Antibody variants against a PRD domain-containing protein

This site on a PRD domain-containing protein from Bacillales poses a problem of mixed chemistry. Acidic and basic side chains lie beside hydrophobic patches on its helices and loops, so an antibody has to cover nonpolar surface while accommodating charges of both signs. The structures and binding effects described here are a model's predictions, presumably reasonable but not measured.

Target sequence: MQMINAIVQEVAKQLDANLSEVSELNNLMTAALAETTRLGLTVPRDRWLAMGVHMLGFLRRMRSGETLPPVEKELYAEIPPEMLHLAGRVLAAAGSEREAGDAEVFLMAVHFEAARALQQEQP

Starting antibody Fv: VH: QVQLQQSGPRLVRPSQTLSLTCAISGDSSSLKLSIWSWIRQSPSRGLEWLGRTQYISKWINDYAVSVKSRITVNPDTSRNQFTLQLNSVTPEDTALYYCARYDHLILALGIWGQGTLVTVSS VL: QSALTQPASVSGSPGQSITISCTGTSSDIGRSYSVSWYQQHPDKAPKVLLYEVSRRASGVSSRFSGSKSGNTASLTISGLQAEDQADYHCSSNAFLTPGVFGGGTKLTVL

Numbering is sequential along each chain. Antibody residues are marked VH or VL, and unmarked residues belong to the target. Each variant is made from and compared with the parent sequence, the best design up to that point.

Combining VH Asp27Asn, VL Ser32Tyr and VL Arg55His is predicted to render the antibody less potent at binding. In the parent sequence, VH Asp27 sits near the like charge of Glu72, VL Ser32 hydrogen-bonds to Asp46, and VL Arg55 forms a salt bridge with Glu121 while resting on Ala117 and Leu118. Disturbing the VL contacts may outweigh any relief of repulsion, but the variant has no reliable modelled placement to confirm this.

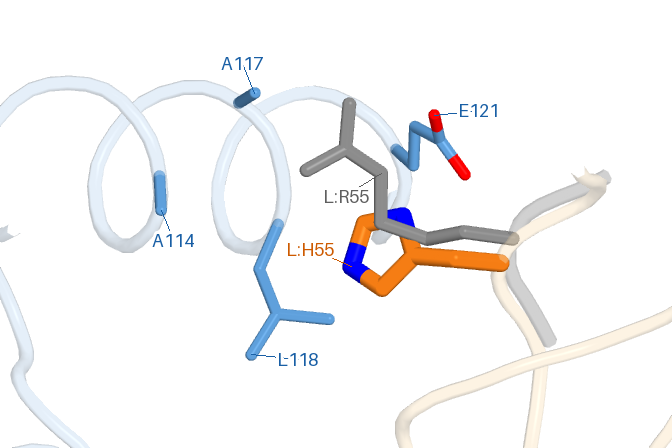
VL Arg55His near Ala117, Leu118 and Glu121, with the old side chain gray, the new one orange and target residues blue. Throughout, dashed lines are the polar contacts of just the one model drawn; the text follows the consensus of the predictions, so the two can differ.

In silico, the affinity of the VH Leu107Ile variant declines. The original leucine, in CDR-H3, lies against Asp46 and Arg47. Isoleucine is the same size but branches closer to the backbone, so shape may matter here, although the variant's binding geometry is too uncertain to show how.

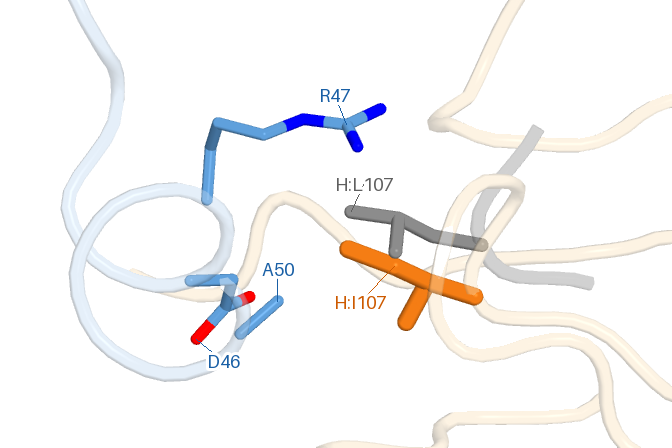
VH Leu107Ile beside Asp46, Arg47 and Ala50.

The model suggests that VH Tyr55Leu, VL Ser32Lys and VL Ser54Thr together leave affinity far lower than before. Leucine lacks the hydroxyl that VH Tyr55 offers Glu66, and a long lysine replaces the short serine bonded to Asp46. VL Ser54 has no consistent contact to lose. The first two substitutions are the likelier causes, but no dependable complex emerges to separate them.

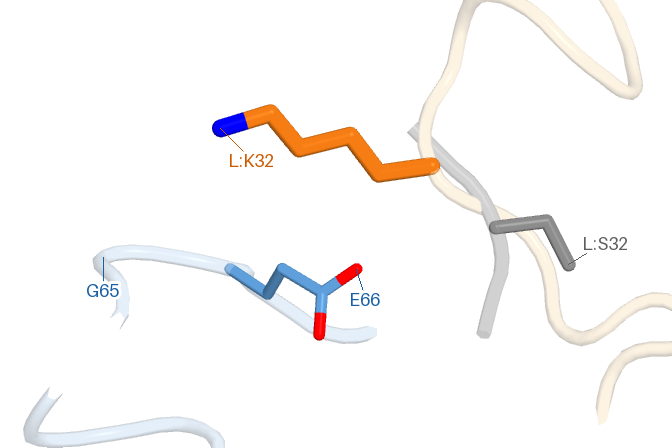
VL Ser32Lys with Gly65 and Glu66, the old antibody superimposed on the new pose.

Per the model, binding moves upward after VH Leu105Phe and VL Phe95Ile. In CDR-H3, VH Phe105 keeps the backbone hydrogen bond to Arg47 and the packing against Val110 and Ala114, and also reaches Glu113. In CDR-L3, the smaller VL Ile95 meets Leu49 and Ala50, where phenylalanine meets Ala50 and Val53. Either substitution could improve the fit to these helices, and both enter the parent sequence.

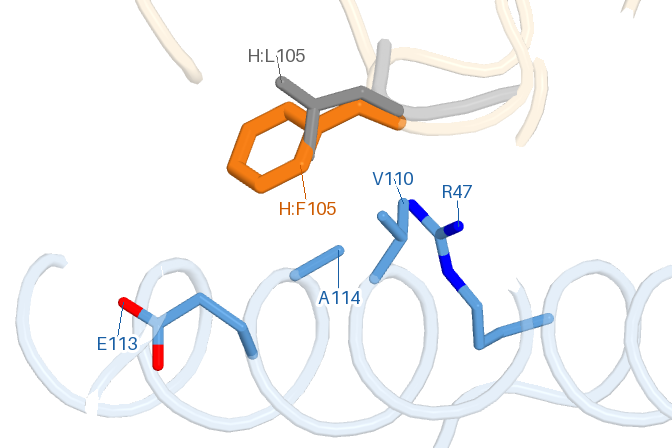
VH Leu105Phe among Arg47, Val110, Glu113 and Ala114.

VH Lys32Gln renders the antibody far more potent in predicted binding. This CDR-H1 position gives up a salt bridge with Glu66 and settles against Pro69. Elsewhere, VH Tyr55 gains Leu68, VL Ile95 gains Asp46 and VL Leu96 adds a backbone hydrogen bond to Gln14, while contacts with Leu15 and Val53 are lost. An exposed salt bridge is often worth little, and neutral glutamine may let the target's loop seat better. The substitution is carried forward.

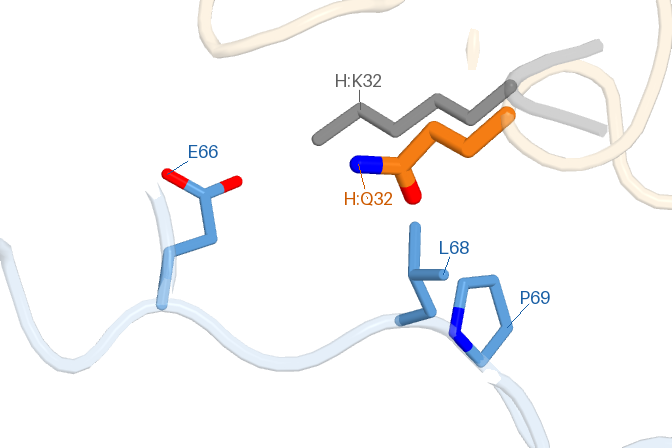
VH Lys32Gln beside Glu66, Leu68 and Pro69.

With VH Phe105Leu, VH Leu107Phe and VL Ile95Phe, affinity in silico falls far below that of the parent sequence. The variant reverses the earlier pair of substitutions and adds a ring against Asp46, Arg47 and Ala50. VH Leu105 touches Val110 and His111 but not Glu113 or Ala114, VL Phe95 trades Asp46 and Leu49 for Val53, and VH Ile56 loses its backbone hydrogen bond to Arg61. The reversals, the added bulk or both could be responsible.

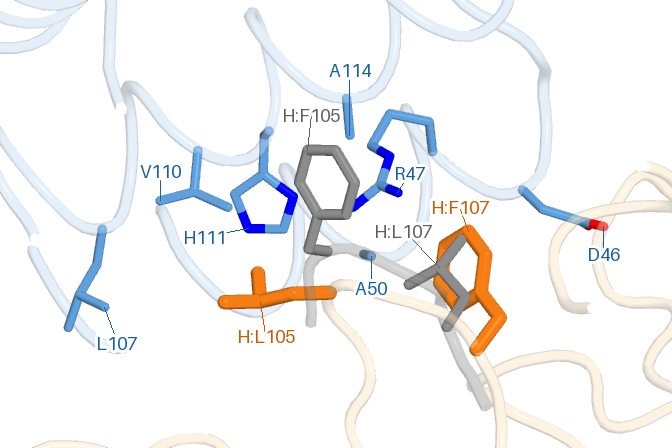
VH Phe105Leu and VH Leu107Phe with Asp46, Arg47, Ala50, Val110 and His111.

The model suggests that VL Ser34Tyr leaves affinity much lower. In CDR-L1, the serine hydrogen-bonds to Asp46 through both backbone and side chain. Tyrosine still touches Asp46 but bonds to its backbone instead. VL Ser32 also loses its bond to Asp46, and VL Ile95 loses Asp46 and Leu49, so the large ring probably disrupts a closely fitted network.

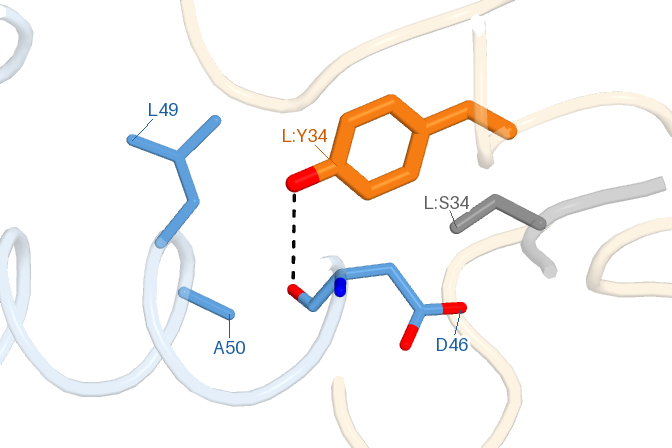
VL Ser34Tyr beside Asp46, Leu49 and Ala50.

After VL Arg55Tyr and VL Ile95Asn, modelled binding moves downward. In CDR-L2, tyrosine rests on Leu118 and Pro123 but cannot replace the salt bridge with Glu121. VL Asn95 keeps Ala50 while losing Asp46 and Leu49, and brings a polar amide to a largely nonpolar spot. Either loss could explain the decline.

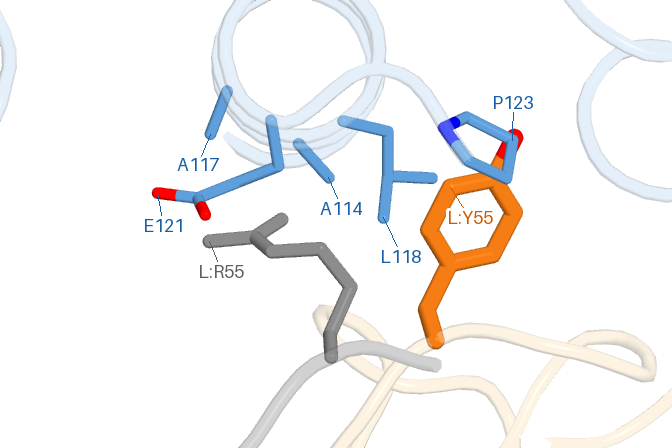
VL Arg55Tyr near Ala117, Leu118, Glu121 and Pro123.

VH Ser28Asn with VL Glu52Trp is expected to render the antibody far less potent. In the parent sequence, VH Ser28 touches Leu75 and VL Glu52 forms a salt bridge with Arg47. Tryptophan removes that charge and adds considerable bulk, but the model cannot place this variant with confidence, so the cause remains open.

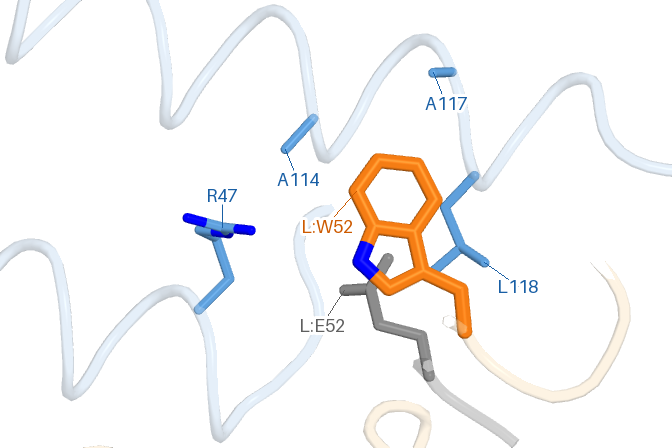
VL Glu52Trp with Arg47, Ala114, Ala117 and Leu118.

In silico, the VL Ser34Gln variant's affinity declines sharply. Glutamine retains the backbone hydrogen bond and packing with Asp46, but the side-chain hydrogen bond disappears, as does the contact between VL Ile95 and Asp46. Taken with the tyrosine result, this suggests that polarity alone is insufficient and that serine's short reach puts its hydroxyl where Asp46 can use it.

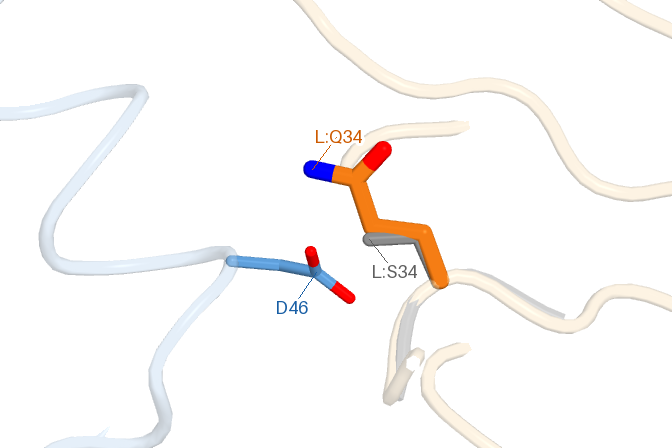
VL Ser34Gln beside Asp46.

The model suggests that VH Asp27Leu, VH Leu107Pro and VL Ile95Val leave affinity lower than before. VH Leu27 gains packing against Glu72, but VH Pro107 only grazes Arg47, and VL Val95 exchanges Asp46 and Leu49 for Val53. Looser packing around Asp46 and Arg47 is a plausible cause, and proline may also constrain CDR-H3.

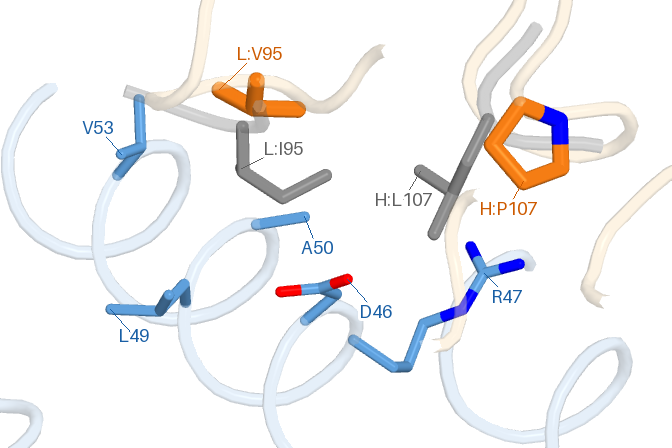
VL Ile95Val and VH Leu107Pro with Asp46, Arg47, Leu49, Ala50 and Val53.

Per the model, VH Ile56Leu, VH Ser57Asp and VL Tyr33Asp move binding upward. In CDR-H2, VH Leu56 keeps the backbone hydrogen bond to Arg61 and adds packing with Leu15 and Gly57. VH Asp57 lies against Arg60 as serine does, with a complementary charge but no modelled salt bridge. VL Asp33 keeps the tyrosine's contacts and adds hydrogen bonds to the backbone of Arg45 and Asp46, which may offset its closeness to the negative charge of Asp46. The individual contributions are unknown, and all three join the parent sequence.

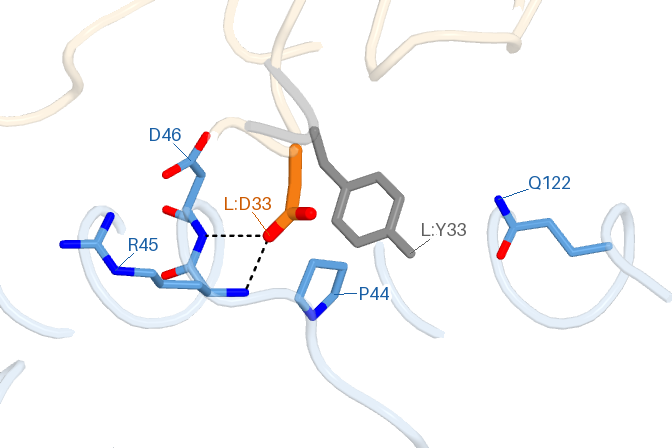
VL Tyr33Asp beside Pro44, Arg45 and Asp46.

VH Phe105Arg with VL Ser54Gly renders the antibody neither clearly more nor clearly less potent in the prediction. VH Arg105 holds the backbone hydrogen bond to Arg47 and the contact with Val110, but loses Glu113 and Ala114. Neither residue at VL position 54 engages the target consistently. The aromatic ring thus appears dispensable in this setting, and the parent sequence stays as it is.

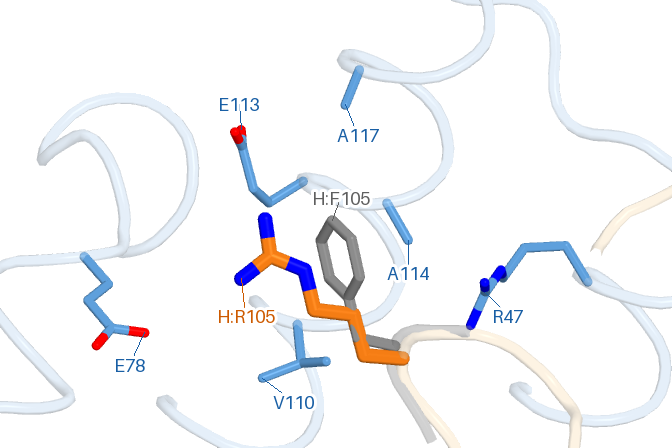
VH Phe105Arg among Arg47, Val110, Glu113 and Ala114.

In silico, the affinity of the variant with VL Glu52Tyr and VL Leu96Met is on par with the parent sequence. Tyrosine replaces the Arg47 salt bridge with a hydrogen bond and touches Leu118, while methionine keeps the leucine's contacts and adds Val53. Meanwhile, VL Arg55 trades its Glu121 salt bridge for hydrogen bonds to the target's backbone. Gains and losses may cancel, and neither substitution is retained.

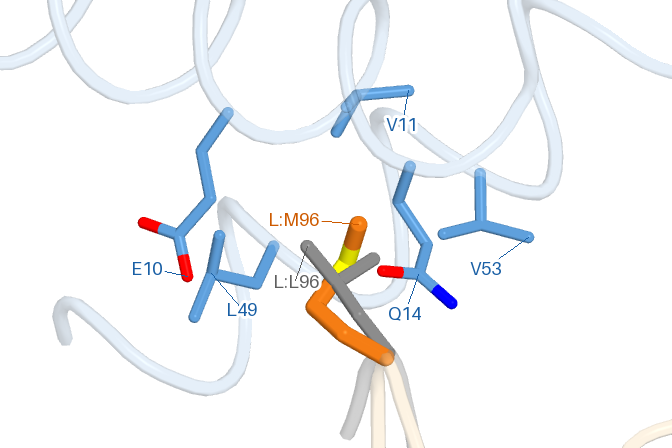
VL Leu96Met with Glu10, Val11, Gln14, Leu49 and Val53.

The best design overall is predicted to bind far better than the start, with a confidently modelled interface. It carries VH Lys32Gln, VH Ile56Leu, VH Ser57Asp, VH Leu105Phe, VL Tyr33Asp and VL Phe95Ile.

Its sequence: VH: QVQLQQSGPRLVRPSQTLSLTCAISGDSSSLQLSIWSWIRQSPSRGLEWLGRTQYLDKWINDYAVSVKSRITVNPDTSRNQFTLQLNSVTPEDTALYYCARYDHFILALGIWGQGTLVTVSS VL: QSALTQPASVSGSPGQSITISCTGTSSDIGRSDSVSWYQQHPDKAPKVLLYEVSRRASGVSSRFSGSKSGNTASLTISGLQAEDQADYHCSSNAILTPGVFGGGTKLTVL

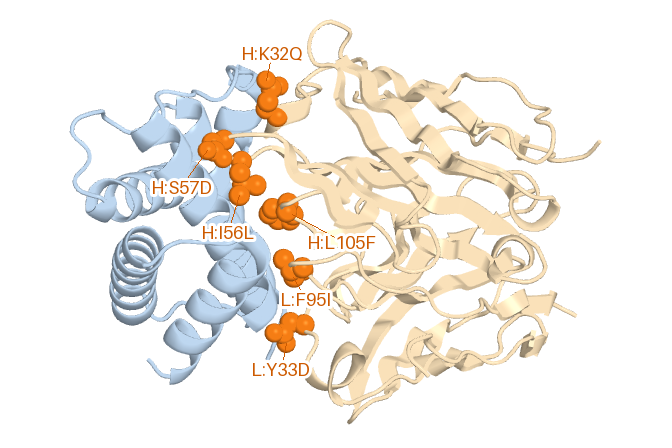
The whole final complex, with the target pale blue, the antibody pale orange and side chains that differ from the start as orange spheres.

The predictions favor a binder fitted closely around Asp46 and Arg47. Short polar side chains suit Asp46, most clearly VL Ser34, accompanied by VL Ser32 and VL Asp33. Arg47 takes backbone hydrogen bonds from VH positions 104 and 105, packing from VH Leu107 and a polar partner at VL position 52. Around this center, the favored pattern is neutral VH Gln32 against Pro69, VH Tyr55 at Glu66, VH Asp57 by Arg60 and VL Arg55 near Glu121, with aliphatic VH Leu56, VL Ile95 and VL Leu96 on the helices.

Arginine at VH position 105, tyrosine at VL position 52 and methionine at VL position 96 appear tolerated in the combinations tried. The clearest things to avoid are larger side chains at VL position 34, lysine at VH position 32 and isoleucine at VH position 107. Enlarging VL Ser32 or replacing VL Arg55 or VL Ile95 is also disfavored, though only on the evidence of combined substitutions.